Reshaping a nanobody against an acidic edge of isopropylmalate dehydratase

Charged side chains on a protein surface are already well served by water, and a binder must offer them something at least as good. The site studied here, on the small subunit of 3-isopropylmalate dehydratase, posed that problem with an acidic loop bordered by a helix and strands bearing lysines. All structures and binding outcomes were computed, and none was tested experimentally.

The target sequence was MNFKGNVWKFGDDVSTDAIIPGKYKFDTLDMDKLARHTMEGIDPNFYDKIEEGDLIVSGKNFGCGSSREQAPLVIKHSGISCVLAEGFSRIFYRNSINVGLPILEVPGISDKVEEGDNLSVDIEEGKIVNLTKDEEYKAEPLPDSMLEVLLSGGLSNYIKKHGGFEWDTK

The starting nanobody was DVQLVESGGGVVQPGGSLRLSCVASGYIFSLLIMGWYRQAPGKEREKVAHIKTNGDTYYADSAKGRFTISRDESKNTVYLQMNSLRPEDTAAYYCRARENPDSDYYWGQGTLVTVSS

Modelled complex:
Amino acid sequence: MNFKGNVWKFGDDVSTDAIIPGKYKFDTLDMDKLARHTMEGIDPNFYDKIEEGDLIVSGKNFGCGSSREQAPLVIKHSGISCVLAEGFSRIFYRNSINVGLPILEVPGISDKVEEGDNLSVDIEEGKIVNLTKDEEYKAEPLPDSMLEVLLSGGLSNYIKKHGGFEWDTK
Amino acid sequence: DVQLVESGGGVVQPGGSLRLSCVASGYIFSLLIMGWYRQAPGKEREKVAHIKTNGDTYYADSAKGRFTISRDESKNTVYLQMNSLRPEDTAAYYCRARENPDSDYYWGQGTLVTVSS
């Protein structure tokens, strides 16, 4: 699972409200419409500016605040390929894996990467290559069980793949 | 291999219009992420506009309100309609495509746009 794209950079404590404002109800909009509001709490033009395959780089505590599952979903559906951060809130980390949004914790990434840098990311190896600066970084590895869920495209797909048995009956 | 063939460049007077075309082949057109870039003499290449696979568009500030990017699935073509052209729009214009899920970038050879009185 490899990605290459342009970096969009944010700071520390990016909340779930910054990622997707609470005024948007998930059950009244389809994901394509919701994803247009990704990061609207910080940058109202974010969705328009990104290209499919681009990356978010952020600091500490990304996805803090409420435990809304819509936050990683809108990032995934916006076309962002993965999020690299110095750290994630615990619930956002788990929800991201469950919805199939690739994430990696990368110590010191905020000091090493600038907005507009082009990165190549190998999720399985935890290897990040900064193609703009000709540098390499190492991410904290995902636990094997979480990596399997992520490589399946999320928890629902993982369960289908390993459920394997039929049933029934008709 | 994605191949891009640009056309429609030329010489126009200030206030004129041009329509650039980029025909893509070698990949499923609806899966290509397409954009227009330009490079003026002695300057870095810059994005002008892009169009996402869902049809949503983005324009650089220098292009917003004057240029329109569009795609025609039946012709495997992306267009850049350029209106109200100014001397500072003089540049080589490049079509760029990006494969999905592959992250490779493909560039056309460019088409020259000259805006002069």

Numbering runs sequentially along each chain and follows no antibody scheme. Target residues are identified as such, and all others belong to the binder.

The first mutant, R96→K + R98→K, altered CDR3, where R96 formed a salt bridge with target E51 and R98 hydrogen-bonded to the backbone of target K4. Carrying these mutations, the binder was predicted to bind worse than the starting design. No reliable complex emerged. Since charge was conserved, arginine's reach or shape may have mattered at one or both positions.

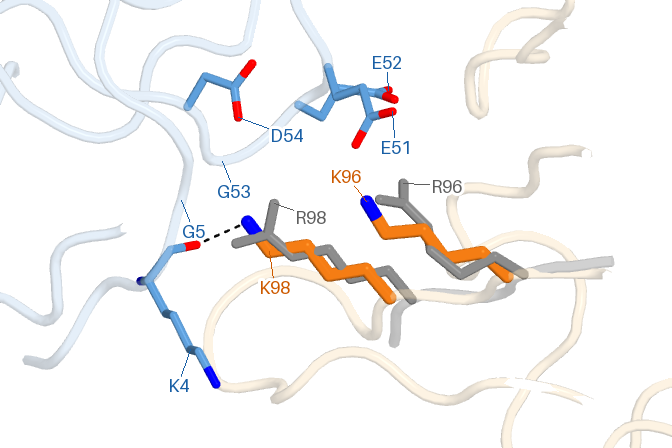
R96→K + R98→K near target K4, E51 and D54, with old side chains gray, new ones orange and target residues blue. The close-ups each come from a single predicted structure, whose polar contacts are dashed; the text follows the consensus of the predictions, so the two can differ.

In I33→V + D102→S + S103→G, I33 of CDR1 had rested against target E52, while in CDR3 D102 had no lasting contact and S103 grazed target K4. Taken together, the mutations appeared to favor predicted binding strongly, and this became the best design so far. V33 lay against both target E51 and E52, and R98 gained a salt bridge to target D54 and a hydrogen bond to the backbone of target G53. A more flexible, less acidic CDR3 may have settled closer, although no single mutation could be credited.

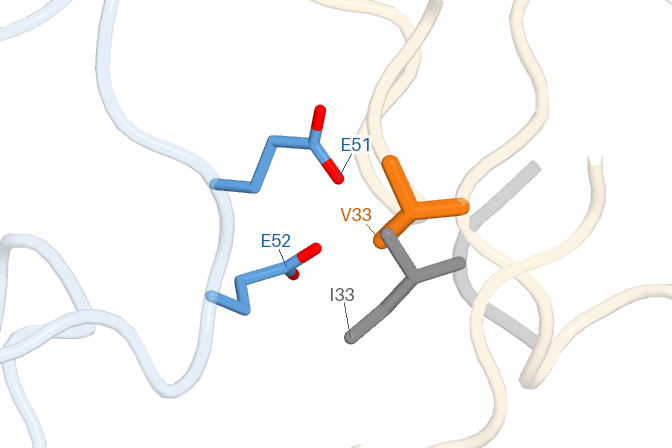
I33→V beside target E51 and E52.

R98→K + G103→P changed the arginine that now linked target K4, E52, G53 and D54, and a glycine that brushed target K4. The mutant's predicted affinity was far lower than that of the best design so far. K98 kept only the backbone bonds to target K4 and E52. P103 pressed against target K4, but D104 lost its salt bridge to that lysine, perhaps because proline constrained the loop.

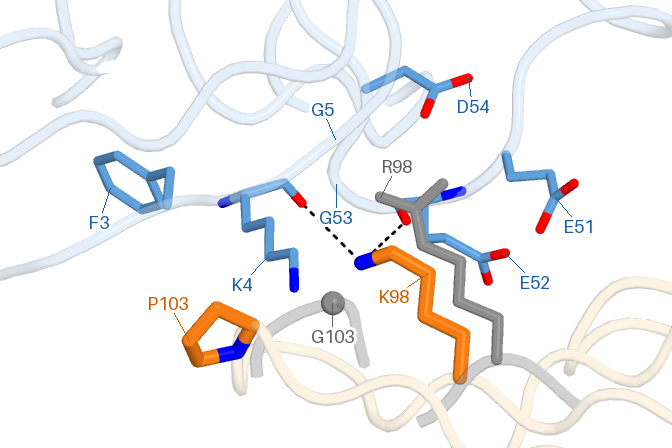
R98→K + G103→P near target K4, E52, G53 and D54.

N54→K + R96→M + Y105→H replaced a CDR2 hydrogen bond to target Y47, the salt bridge to target E51 and a CDR3 hydrogen bond to target N6. Swapped into the best design so far, the set severely impaired modelled binding. K54 paired with target D32 and H105 hydrogen-bonded to target E51, but M96 scarcely reached that glutamate. The new contacts probably could not repay the lost charge pairing.

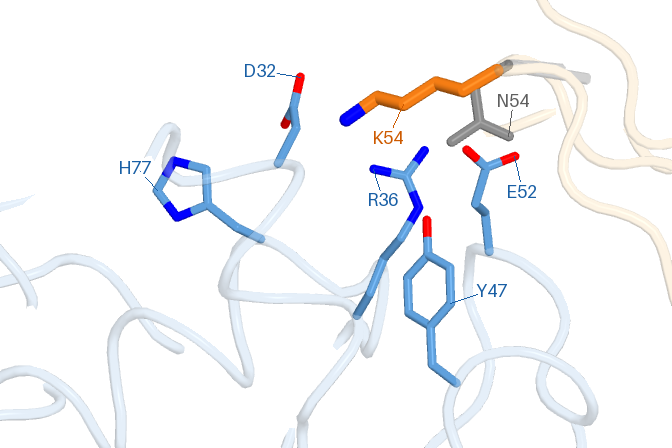
N54→K near target D32, R36 and Y47.

In K52→E + T57→Y + R98→S, K52 of CDR2 had hydrogen-bonded to the backbone of target Y47 and I50, T57 had skimmed target D48, and R98 had held the acidic loop. The mutations were predicted to leave binding much weaker, and no dependable pose was found. Glutamate cannot donate hydrogen bonds to backbone carbonyls as lysine does, and the added negative charge likely suited this surface poorly.

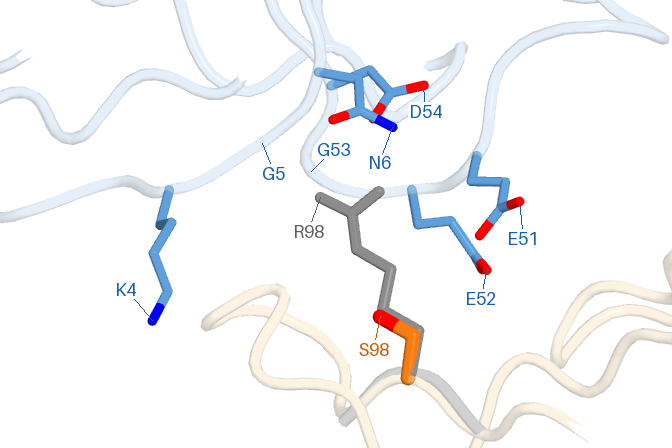
R98→S near target K4, E52, G53 and D54, with the mutant laid onto the earlier design's pose.

N54→D + S102→R + G103→A altered the asparagine bonded to target Y47 and two residues at the fringe of target K4. Carrying them, the binder was expected to bind far worse. Its placement was uncertain, leaving the cause open, although an arginine near target K4 could have been repelled.

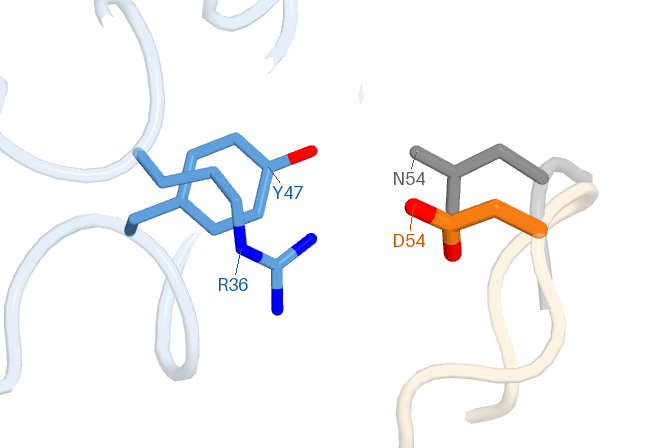
N54→D near target R36 and Y47.

V33→I + D56→Y + G103→P involved the valine against target E51 and E52, the glycine near target K4, and a CDR2 aspartate that paired with target R36 and hydrogen-bonded to target Y47. As a group, these appeared to disfavor modelled binding heavily. I33 kept the valine's contacts. Y56 lay against target R36 and Y47 and hydrogen-bonded to the arginine, but offered no countercharge. With P103 present, D104 again lost target K4, so the missing salt bridges were a plausible cause.

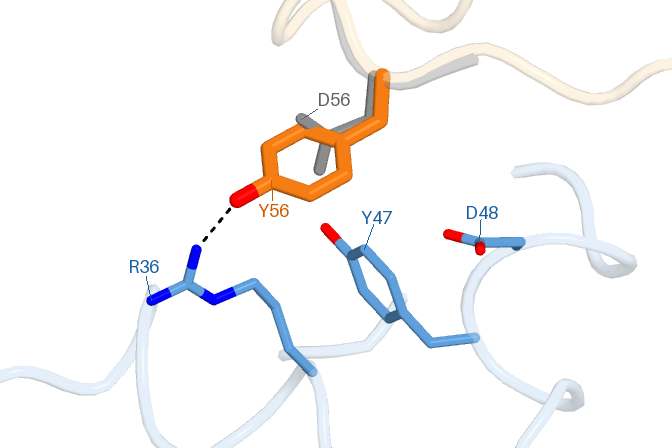
D56→Y beside target R36 and Y47.

In V33→R + T53→Y + N54→W, V33 had touched target E51 and E52, T53 of CDR2 had hydrogen-bonded to target E52, and N54 to target Y47. Computed affinity was far lower, and the complex could not be placed with confidence. Such large side chains may have crowded a close-fitting surface.

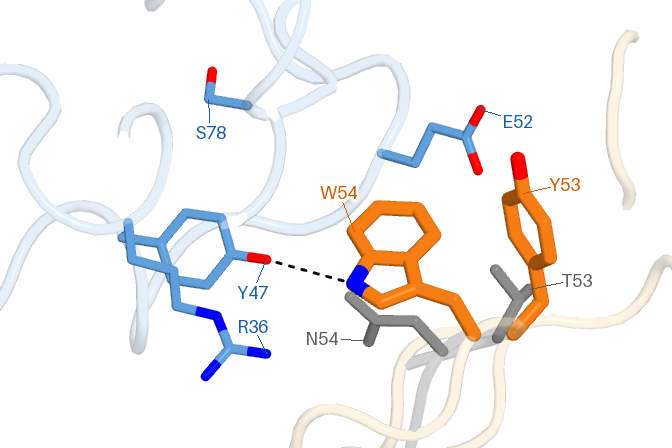
T53→Y + N54→W near target Y47 and E52.

V33→E + S102→G changed the same valine and the serine that brushed target K4. Introduced into the best design so far, the pair sharply impaired predicted binding. G102 made only glancing contacts. E33 hydrogen-bonded to the backbone of target E52 but placed its charge close to target E51 and E52. Repulsion probably outweighed the gains, which included a hydrogen bond from framework Y37 to target E51.

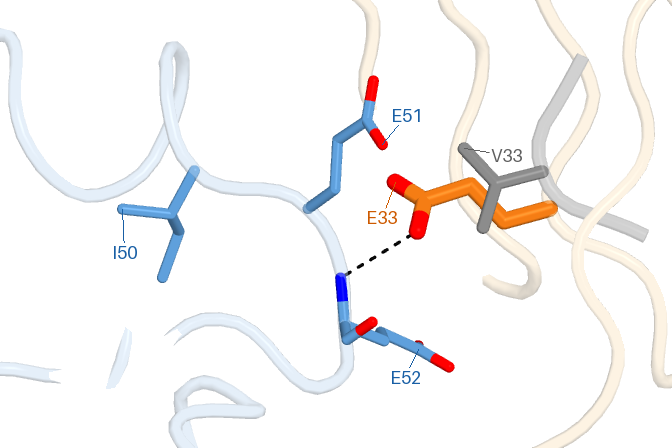
V33→E beside target E51 and E52.

Y58→L + Y105→I removed one tyrosine that lay across target D48 and K49 and another that hydrogen-bonded to target N6. The models suggested that this left the binder holding the target far less tightly, with no settled pose. Aliphatic side chains lack both the flat ring and the hydroxyl, either of which might have suited these polar partners.

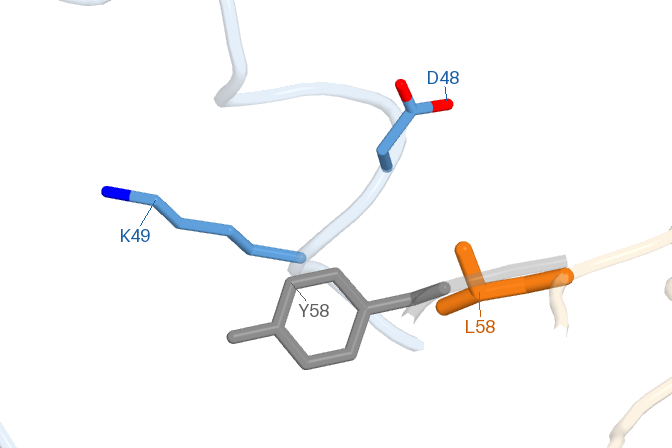
Y58→L near target D48 and K49.

I28→P + R98→H + P101→S combined two loop positions lacking stable contacts with the arginine that reached target K4, E52, G53 and D54. With these mutations, the binder was predicted to bind better, and it became the best design so far. H98 hydrogen-bonded to target E51 in place of the arginine's network, while P28 and S101 still made no lasting contact. The contacts did not explain the gain, which may have involved loop conformation, but arginine was evidently dispensable at position 98 in this setting.

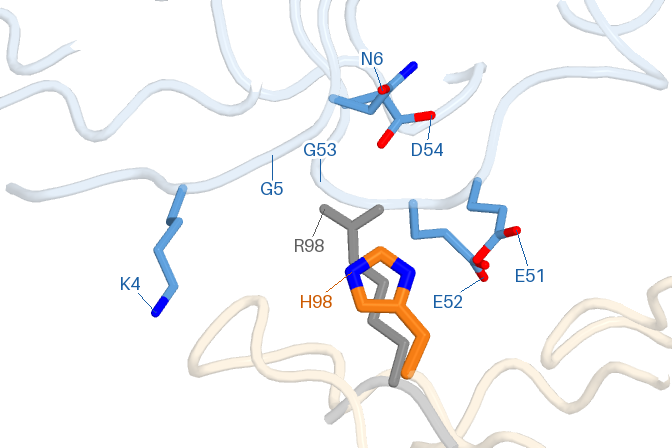
R98→H near target K4, E51, E52 and D54.

H50→Y + K52→R altered the center of CDR2. H50 had touched target K49 and hydrogen-bonded to target E51 and the backbone of target D48, while K52 had bound the backbone of target Y47 and I50. The pair appeared strongly unfavorable to computed binding, and gave no trustworthy complex. Bonds to a backbone demand precise spacing, which the larger side chains may have upset.

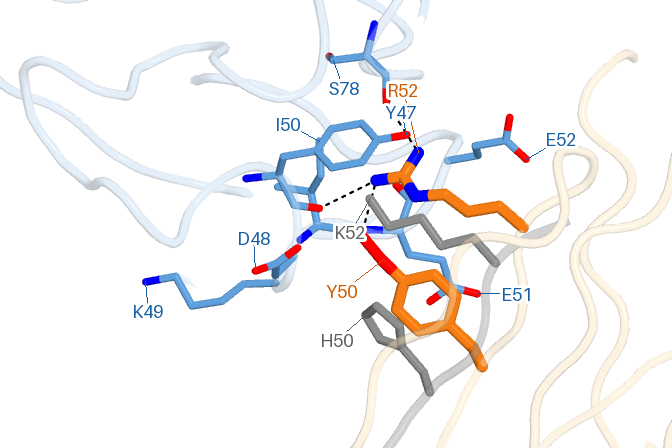
H50→Y + K52→R along target Y47 to E51.

In T53→D + Y58→T + S102→N, T53 had bonded to target E52, Y58 had covered target D48 and K49, and S102 had grazed target K4. Predicted affinity fell far below that of the best design so far, and the pose was unresolved. An aspartate facing target E52 and the loss of the aromatic ring were both plausible liabilities.

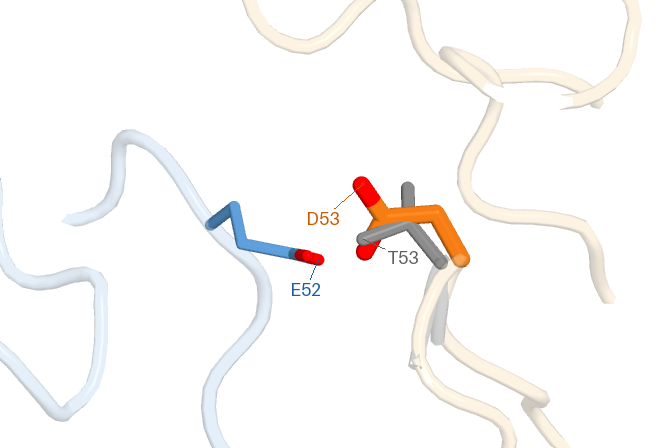
T53→D beside target E52, with the mutant laid onto the earlier design's pose.

D56→E + R96→S changed the partners of target R36 and Y47 on one side and target E51 on the other. Placed in the best design so far, it greatly weakened modelled binding, and no credible pose remained. Serine could not balance the charge of target E51, and the longer acid may have fitted poorly, but the effects were not separable.

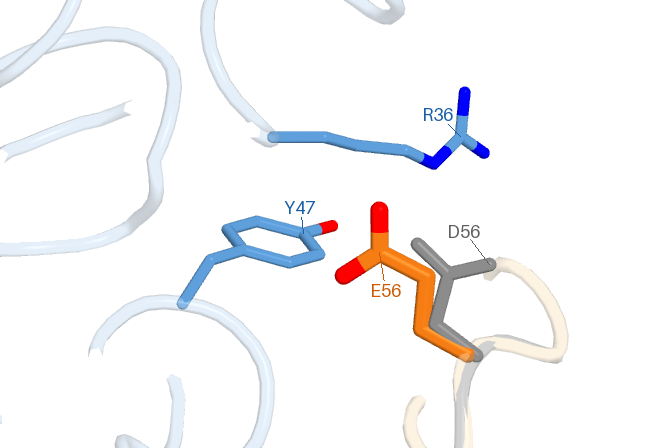
D56→E near target R36 and Y47, with the mutant laid onto the earlier design's pose.

V33→A + S102→D + Y105→V replaced the valine on target E51, the serine near target K4 and a tyrosine now only skirting target N6, E51, D54 and N118. The mutant was expected to bind much less tightly. A33 touched target E52 instead, D102 made only marginal contacts, and V105 had no stable partner. Framework Y37 and K47 gained contacts, but H50 and H98 lost their bonds to target E51 and D104 its bridge to target K4, suggesting that the interface had shifted.

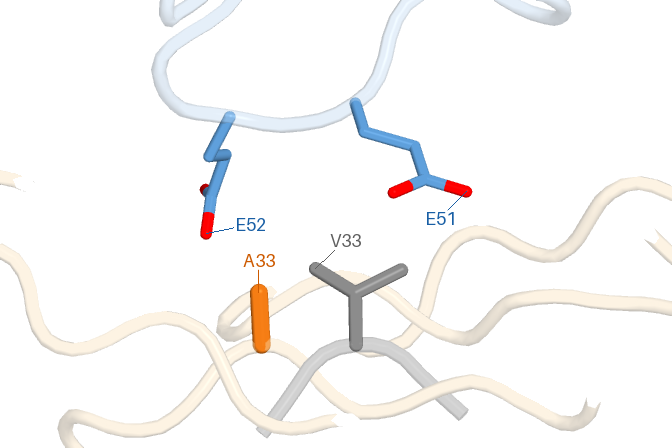
V33→A beside target E51 and E52.

In F29→V + N100→Y, F29 of CDR1 had no persistent contact and N100 of CDR3 only brushed target E52. Carrying both mutations, the binder was predicted to bind better, and they were retained. Y100 lay against target E52, while V29 made no lasting contact and H50 lost its hydrogen bond to target E51. The ring may have helped by covering the glutamate's nonpolar stem, although its effect was not isolated.

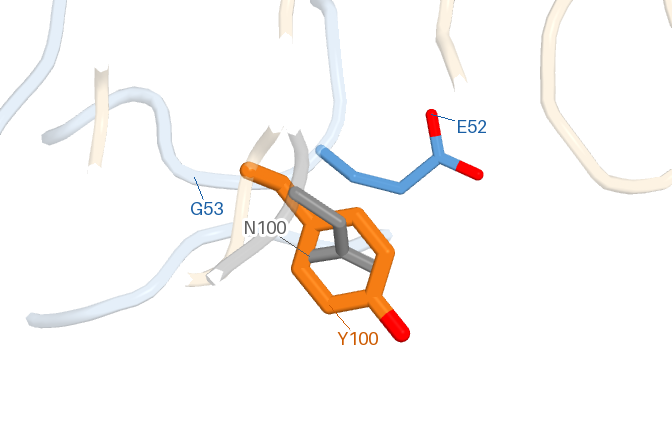
N100→Y near target E52 and G53.

This mutant was the best overall, with a confidently modelled interface and predicted binding far better than at the start. It carried I28→P + F29→V + I33→V + R98→H + N100→Y + P101→S + D102→S + S103→G.

Its sequence was DVQLVESGGGVVQPGGSLRLSCVASGYPVSLLVMGWYRQAPGKEREKVAHIKTNGDTYYADSAKGRFTISRDESKNTVYLQMNSLRPEDTAAYYCRAHEYSSGDYYWGQGTLVTVSS

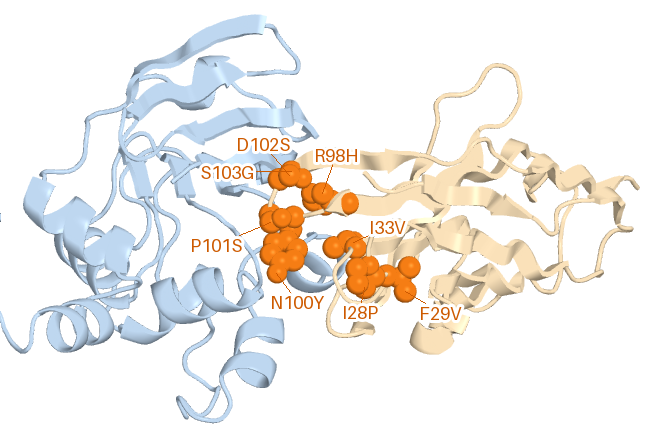
The final complex, with the target pale blue, the binder pale orange and side chains that differ from the start as orange spheres.

Because every mutant combined mutations, preferences at single positions remained inferences. The predictions favored surrounding target E51 with positive charges and a hydrogen-bonding ring (framework K47, R96 and H98), with a compact hydrophobic V33 alongside. Target E52 was suited by the small hydroxyl side chain of T53 and the aromatic Y100. Along target Y47 to I50, the models favored keeping H50, K52 and N54 for hydrogen bonds and Y58 for aromatic cover. Acids belonged opposite positive charges, with D56 at target R36 and D104 at target K4, next to a flexible G103. The predictions argued against acids facing the target's glutamates, bulkier side chains in the closely fitted CDR2, proline at position 103 and loss of the arginine at position 96.